# Designing a minibinder for a HARE-type HTH protein

The target is an HTH HARE-type domain-containing protein from Bradyrhizobium.

Target sequence: MADSALENAERRRDALAGEINALQQEIETKRKELERVKQFISDYMAFSSPTGELQFTLKPPPAPVAKKGKQTANPDRKIVGDHVERLLRKLGHPIPRDDLFMALKLDGVEIVGKDALMVLSTMMWRMQERFVRIPGKGYWLKWEPCPAVGYIPPPAPLMPPDYK

Starting binder: QNLDMSMDQFFDYLAEMQRTGSLALARMLMPQLQEFMKENEDDDNKYVQETFSDVEKILKARLSQ

This is the structural model for those sequences.
Amino acid sequence: MADSALENAERRRDALAGEINALQQEIETKRKELERVKQFISDYMAFSSPTGELQFTLKPPPAPVAKKGKQTANPDRKIVGDHVERLLRKLGHPIPRDDLFMALKLDGVEIVGKDALMVLSTMMWRMQERFVRIPGKGYWLKWEPCPAVGYIPPPAPLMPPDYK
Amino acid sequence: QNLDMSMDQFFDYLAEMQRTGSLALARMLMPQLQEFMKENEDDDNKYVQETFSDVEKILKARLSQ
Repeated sequence: MADSALENAERRRDALAGEINALQQEIETKRKELERVKQFISDYMAFSSPTGELQFTLKPPPAPVAKKGKQTANPDRKIVGDHVERLLRKLGHPIPRDDLFMALKLDGVEIVGKDALMVLSTMMWRMQERFVRIPGKGYWLKWEPCPAVGYIPPPAPLMPPDYK
Repeated sequence: QNLDMSMDQFFDYLAEMQRTGSLALARMLMPQLQEFMKENEDDDNKYVQETFSDVEKILKARLSQ
């Protein structure tokens, strides 16, 4: 009886250690994602300043941001979709909505509105023939596999087969 | 019931309802849509308002079957 209580406590210790290790792996994954975002921002700023030494300026460069004056209407949904597809193919993994919004903005595709993230969500829903949202992972290409997250696309639509 | 359902989660369930024809999902989604519409009734974004209208039509059509 006392040995089973000790064994239960040791089992819980080992489980907690495993959970801590899993959390450390998640932290490492998020650090890598942060580095990719930092690289994206760095490339953006390098285009705006060819010197490459910009730690003295904190002002965002105005030129790589879409400078079409005040944008009063959202971009055409087809244009947004083409940019999203290009981003997803380049990254090779699903992108959460908030990250997608920022990546589009940095690519010169600014979604506007009182709640611009909601606007993006509605656009992606209307493009559900092209894109799918994978819960917990983000948006991906509907017809492309993504083995890293276990996504298997649906079968391509087919004409009804001619049976005898 | 507002369960902090994000717009992304709402559209996930909506896509599932459209795929399966689930009446239970349609019944769950209708009040959530009405909450989103109320929260955004001051939004002048025509794209958002047209989307809410289209989604409402989809849900009402399923609920009437």

All structures and effects described here are computed predictions and may not reflect real binding.

## Trial 1

Binder Asp8, in helix 1, forms salt bridges with target Arg97 and Arg133 and hydrogen bonds with Ser121 and Tyr139. Is p.Asp8Tyr predicted to bind more tightly or more loosely than the parent sequence?

More loosely, and the model cannot place the variant reliably. A bulky, neutral ring probably cannot replace a carboxylate between arginines.

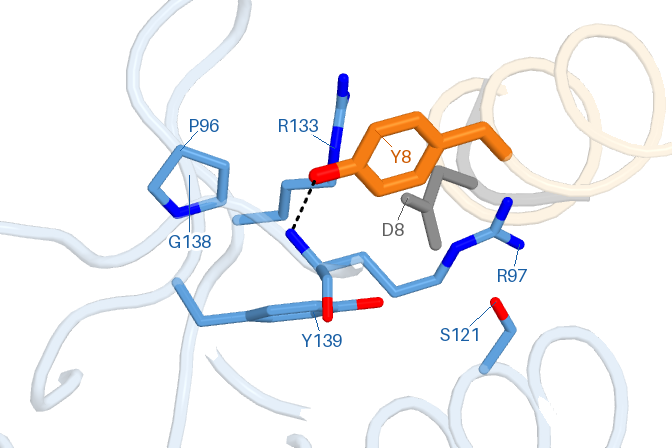
Binder p.Asp8Tyr near target Arg97, Ser121, Arg133 and Tyr139, with the old side chain gray, the new one orange and target residues blue. Only one of the repeated predictions is pictured each time, with dashes for its possible hydrogen bonds; the text counts only contacts that most of the models share.

## Trial 2

Binder Ser6, in a loop, has no lasting contact with the target. Should p.Ser6Asp be expected to gain binding?

Yes, and it becomes the parent sequence. Asp6 grazes target Arg97, suggesting a favorable charge attraction. The pose also shifts, bringing binder Phe36 against target Met118, while binder Gln18 loses its hydrogen bond to target Gln128.

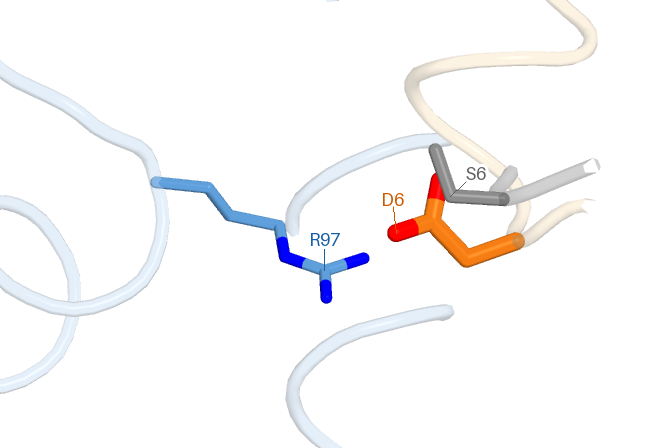
Binder p.Ser6Asp with target Arg97.

## Trial 3

Binder Asn45, in the loop before helix 3, rests against target Val119. Is p.Asn45Asp a predicted gain, loss or wash?

A wash, so Asn45 stays. The similarly shaped aspartate keeps that contact and adds a hydrogen bond to target Asn74, apparently with little net benefit.

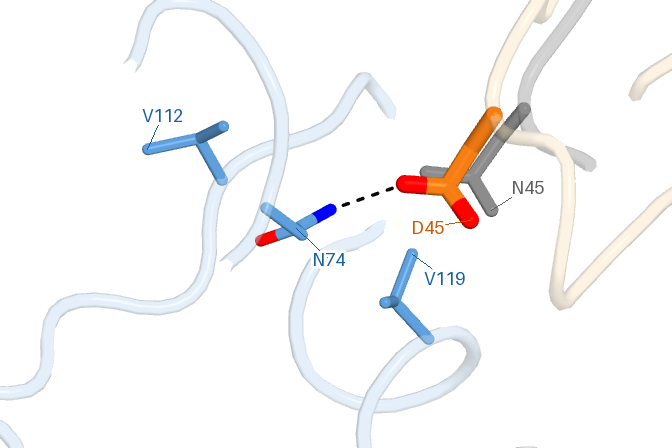
Binder p.Asn45Asp with target Asn74, Val112 and Val119.

## Trial 4

Binder Phe11 (helix 1) lies against target Ser121, Thr122 and Trp125. In helix 3, binder Phe52 touches target Met118, and binder Asp54 pairs with target Arg126. Do p.Phe11Trp, p.Phe52Ser and p.Asp54Gln together tighten predicted binding?

No, it is far weaker, and no dependable pose emerges. Crowding, lost hydrophobic packing and lost charge could each contribute.

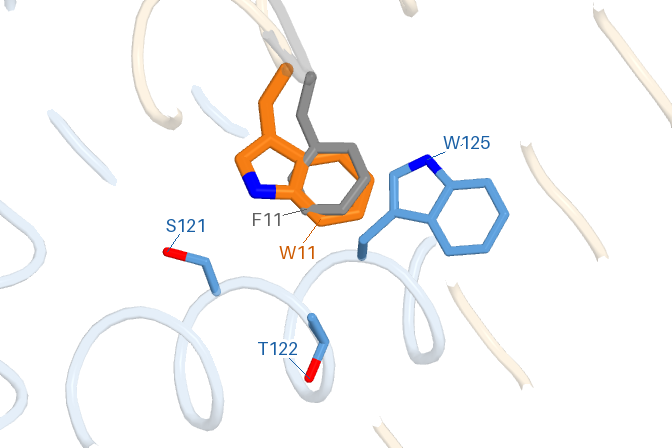
Binder p.Phe11Trp, laid onto the parent's pose, with target Ser121, Thr122 and Trp125.

## Trial 5

Binder Leu14 (helix 1) leans on target Trp125, while binder Ala24 (helix 2) and Gln49 (helix 3) make no steady target contact. With p.Leu14Met, p.Ala24Pro and p.Gln49Arg, would the modelled grip loosen?

No, it stays about the same, and none is kept. Met14 preserves the hydrophobic contact with Trp125, and the other two remain off the interface. Gains and losses elsewhere may cancel.

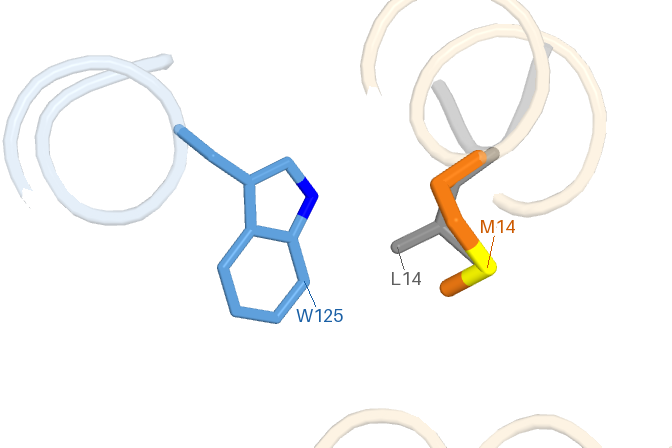
Binder p.Leu14Met with target Trp125, the old binder laid onto the new pose.

## Trial 6

Binder Val48, in helix 3, nestles against target Met118 and Val119. What is the predicted effect of p.Val48Ile on binding?

Negative. Isoleucine touches the same residues, so the contacts do not explain the loss. The space may be too snug for an extra carbon.

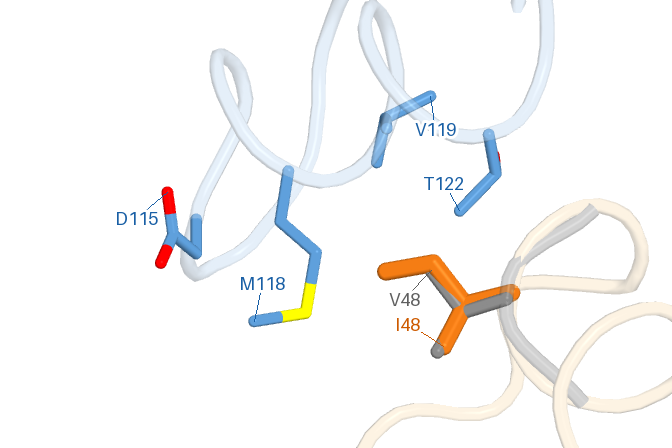
Binder p.Val48Ile with target Met118, Val119 and Thr122.

## Trial 7

Binder Asp12, in helix 1, forms a salt bridge with target Arg133. Is p.Asp12Arg expected to bind more tightly or more loosely?

Far more loosely, with no reliable placement on the target. Reversing the charge probably turns attraction to Arg133 into repulsion.

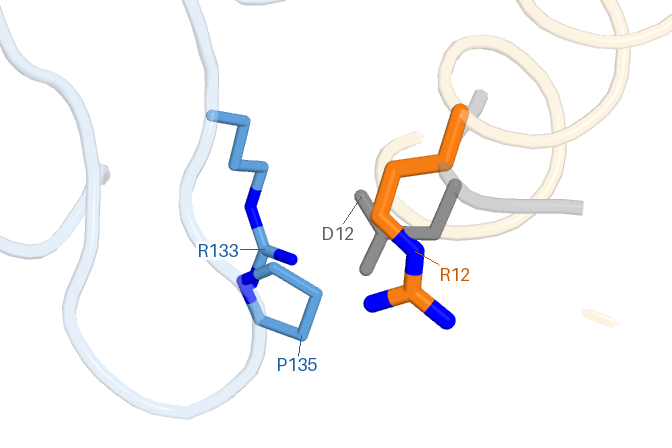
Binder p.Asp12Arg with target Arg133 and Pro135.

## Trial 8

Binder Met7 (helix 1) touches target Met118 and Ser121, and binder Asp43 (a loop) brushes target Lys114. Binder Tyr47 (helix 3) lies against target Arg77 and Met123, hydrogen bonding to the Arg77 backbone. Should p.Met7Tyr, p.Asp43Met and p.Tyr47Gln together count as a predicted gain?

No, they are a predicted loss. Tyr7 hydrogen bonds to target Asp115, and Gln47 to target Arg77 and Thr122, but Met43 has no steady partner and binder Phe36 leaves target Met118. No single substitution can be blamed.

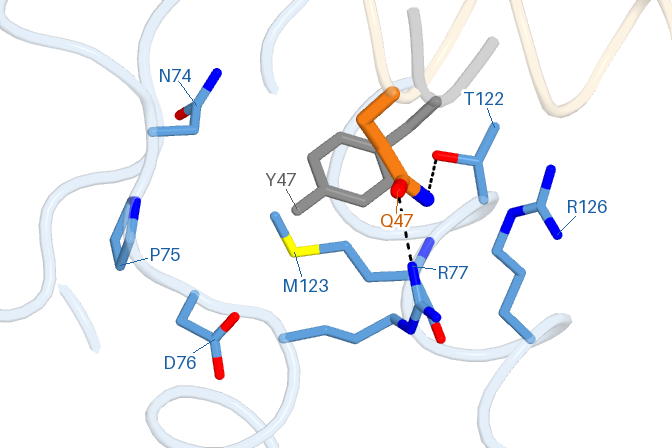
Binder p.Tyr47Gln with target Arg77, Thr122 and Met123.

## Trial 9

Binder Asn40, in helix 2, sits against target Met118. Does the model make p.Asn40Val a gain, loss or wash?

A loss. Valine hardly reaches Met118, and binder Glu39 now lies near target Asp115. Poorer packing and repulsion between these acids may outweigh a new hydrogen bond from binder Asp43 to the target Lys114 backbone.

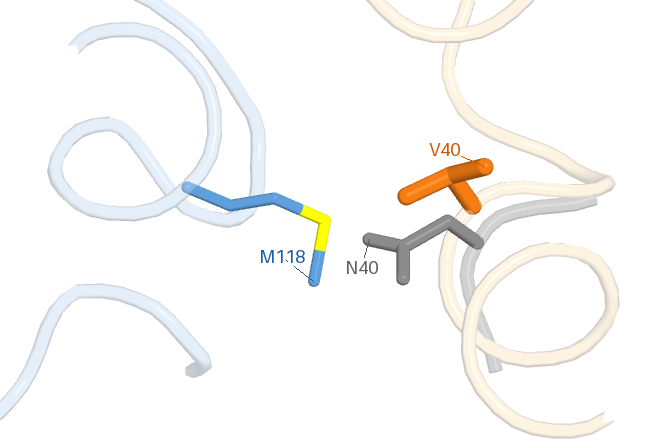
Binder p.Asn40Val with target Met118, the old binder laid onto the new pose.

## Trial 10

Binder Asp54, in helix 3, makes a salt bridge with target Arg126. Is p.Asp54Glu predicted to bind more tightly than the parent sequence?

No, more weakly. Glutamate rests on target Trp125 and loses the salt bridge, suggesting that the longer side chain misplaces the charge.

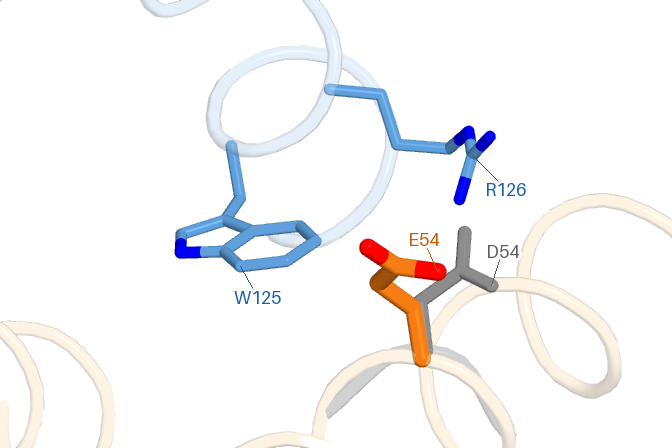
Binder p.Asp54Glu with target Trp125 and Arg126.

## Trial 11

Binder Asp6, in its loop, lightly touches target Arg97. Would p.Asp6Tyr be expected to lose grip?

Yes, the predicted grip loosens. Tyrosine finds no steady partner, and binder Phe36 and Tyr47 lose packing on target Met118 and Arg77, respectively. The negative charge may help hold the pose.

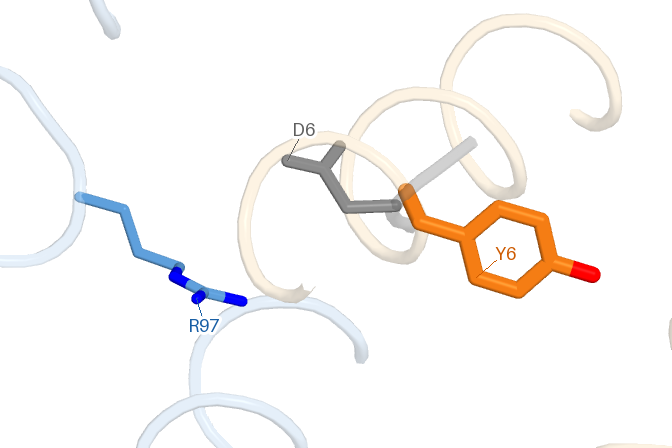
Binder p.Asp6Tyr with target Arg97.

## Trial 12

The parent sequence still has Asp6 at the edge of target Arg97. What is the computed effect of p.Asp6Ile on binding?

Negative. Isoleucine makes no lasting target contact, and binder Phe36 again leaves target Met118. Aspartate outperforms serine, tyrosine and isoleucine here, which points to its charge.

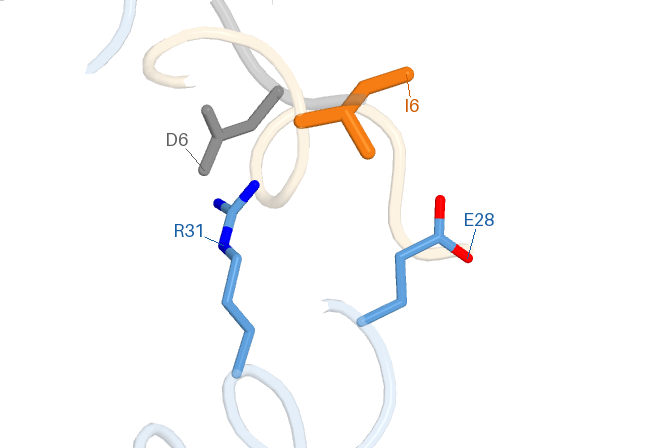
Binder p.Asp6Ile with target Glu28 and Arg31, the old binder laid onto the new pose.

## Trial 13

Binder Asp12 pairs with target Arg133 from helix 1. Does p.Asp12Glu bind more tightly or more loosely in the model?

More loosely. Glutamate keeps the salt bridge and reaches target Pro135, but binder Phe36 loses target Met118. The extra length may nudge the binder out of position, so charge alone seems insufficient.

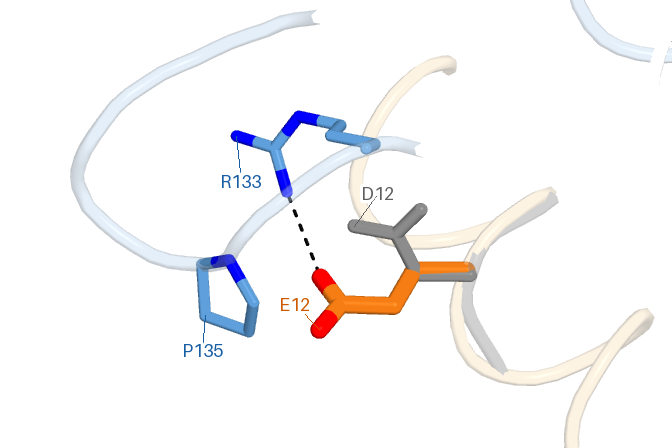
Binder p.Asp12Glu with target Arg133 and Pro135, the old binder laid onto the new pose.

## Trial 14

Binder Glu50, in helix 3, just reaches target Arg126. Should p.Glu50Arg be considered a predicted gain in binding?

No, it is predicted to lose binding. Arg50 puts a positive charge beside Arg126, and the two probably repel.

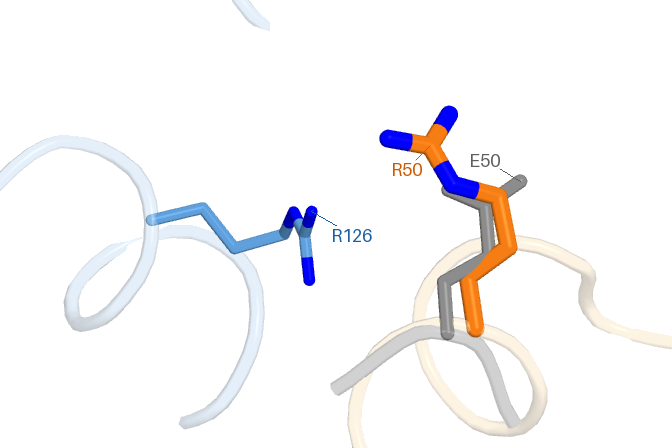
Binder p.Glu50Arg with target Arg126.

## Trial 15

Binder Asp43, in a loop, skims target Lys114. In helix 3, binder Thr51 touches target Thr122 and Trp125 and hydrogen bonds to Arg126, which also pairs with binder Asp54. Are p.Asp43Ser, p.Thr51Ile and p.Asp54Lys together a predicted gain, loss or wash?

A large loss, with the pose left uncertain. Removing these polar partners of Arg126 and adding a positive charge nearby is a plausible cause, though the individual effects cannot be separated.

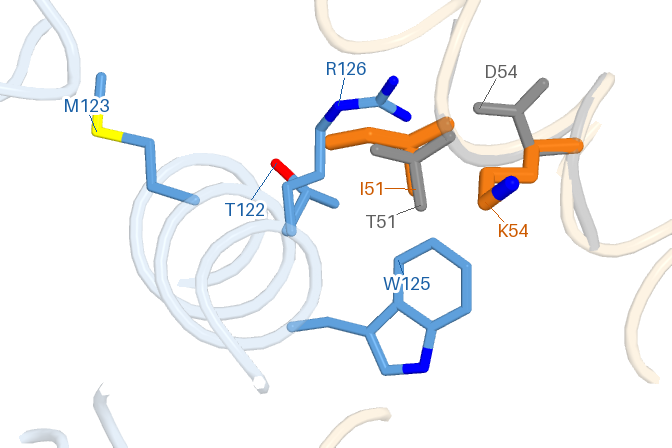
Binder p.Thr51Ile and p.Asp54Lys, laid onto the parent's pose, with target Thr122, Trp125 and Arg126.

## Trial 16

Binder Asp4, in a loop, has no steady target contact. Binder Phe11 (helix 1) meets target Ser121, Thr122 and Trp125, and binder Phe36 (helix 2) meets target Met118. Do p.Asp4Pro, p.Phe11Leu and p.Phe36Trp together tighten predicted binding?

Yes, and all three enter the parent sequence. Pro4 stays off the interface, Leu11 keeps only Trp125, and Trp36 rests on Met118. Binder Glu50 gains a salt bridge with target Arg126. Redistributing hydrophobic bulk may seat the helices better, but no substitution earns the credit alone.

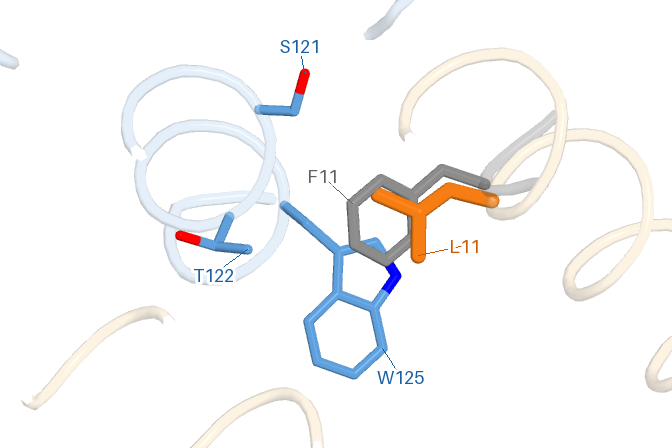
Binder p.Phe11Leu with target Ser121, Thr122 and Trp125.

## Trial 17

Binder Asp54, in helix 3, now touches target Trp125 as well as pairing with Arg126. Would p.Asp54Asn loosen the predicted grip?

Yes, greatly. Asparagine still touches Trp125, but the salt bridge disappears, as does binder Thr51's hydrogen bond to Arg126. With the shape nearly unchanged, the missing charge is the likely cause.

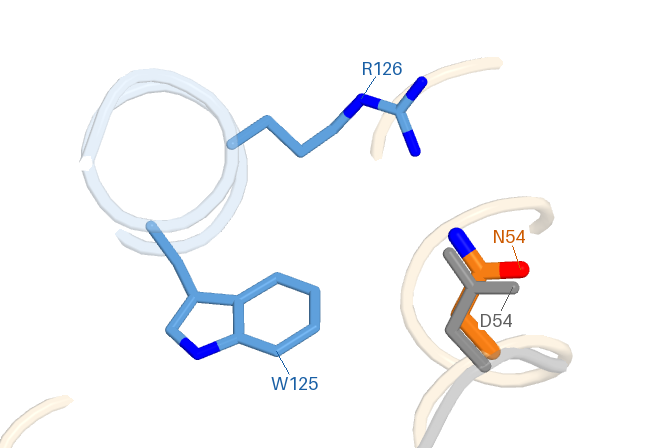
Binder p.Asp54Asn with target Trp125 and Arg126.

## Trial 18

Binder Tyr47, in helix 3, lies against target Arg77 and Met123 and hydrogen bonds to the Arg77 backbone. How does p.Tyr47Asn affect predicted binding?

Positive, and the substitution is kept. Asparagine hydrogen bonds to Arg77 and still touches Met123. A compact polar group may fit more easily than the ring. Glutamine made similar contacts in trial 8, but its accompanying substitutions obscure the comparison.

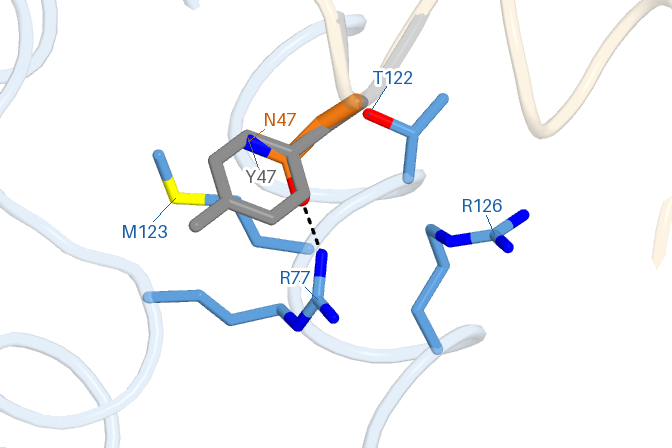
Binder p.Tyr47Asn with target Arg77, Thr122 and Met123, the old binder laid onto the new pose.

## What the target wants from a binder

The best design carries p.Asp4Pro, p.Ser6Asp, p.Phe11Leu, p.Phe36Trp and p.Tyr47Asn. It is predicted to bind far better than the starting binder, with a confidently modelled interface.

Final binder: QNLPMDMDQFLDYLAEMQRTGSLALARMLMPQLQEWMKENEDDDNKNVQETFSDVEKILKARLSQ

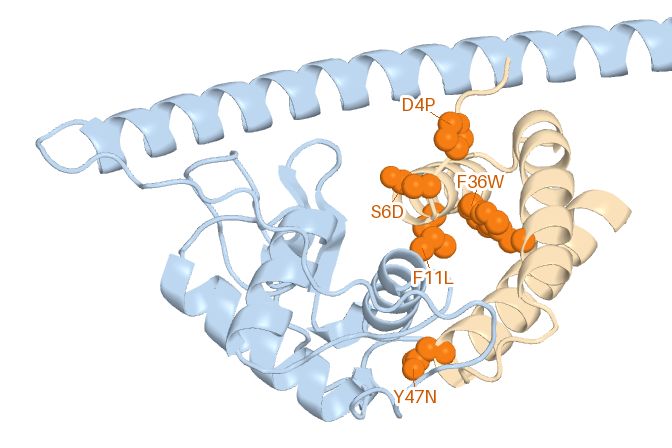
The final complex, with the target pale blue, the binder pale orange and side chains that differ from the start as orange spheres.

The predictions favor acids facing the target's arginines: binder Asp6 at Arg97, Asp8 and Asp12 at Arg133, and Glu50 and Asp54 at Arg126. At positions 12 and 54, they prefer aspartate to the longer glutamate.

They also favor hydrophobic packing. Binder Met7, Trp36 and Phe52 cover target Met118, binder Leu11, Leu14 and Val55 meet target Trp125, and binder Val48 fits target Val119. Small polar side chains complete the interface, with binder Asn47 hydrogen bonding to target Arg77 and binder Thr51 to target Arg126.

The predictions argue against neutralizing the acids at binder positions 6, 8 and 54, placing positive charges near target Arg126 or Arg133, enlarging binder Val48 and replacing binder Asn40 with valine.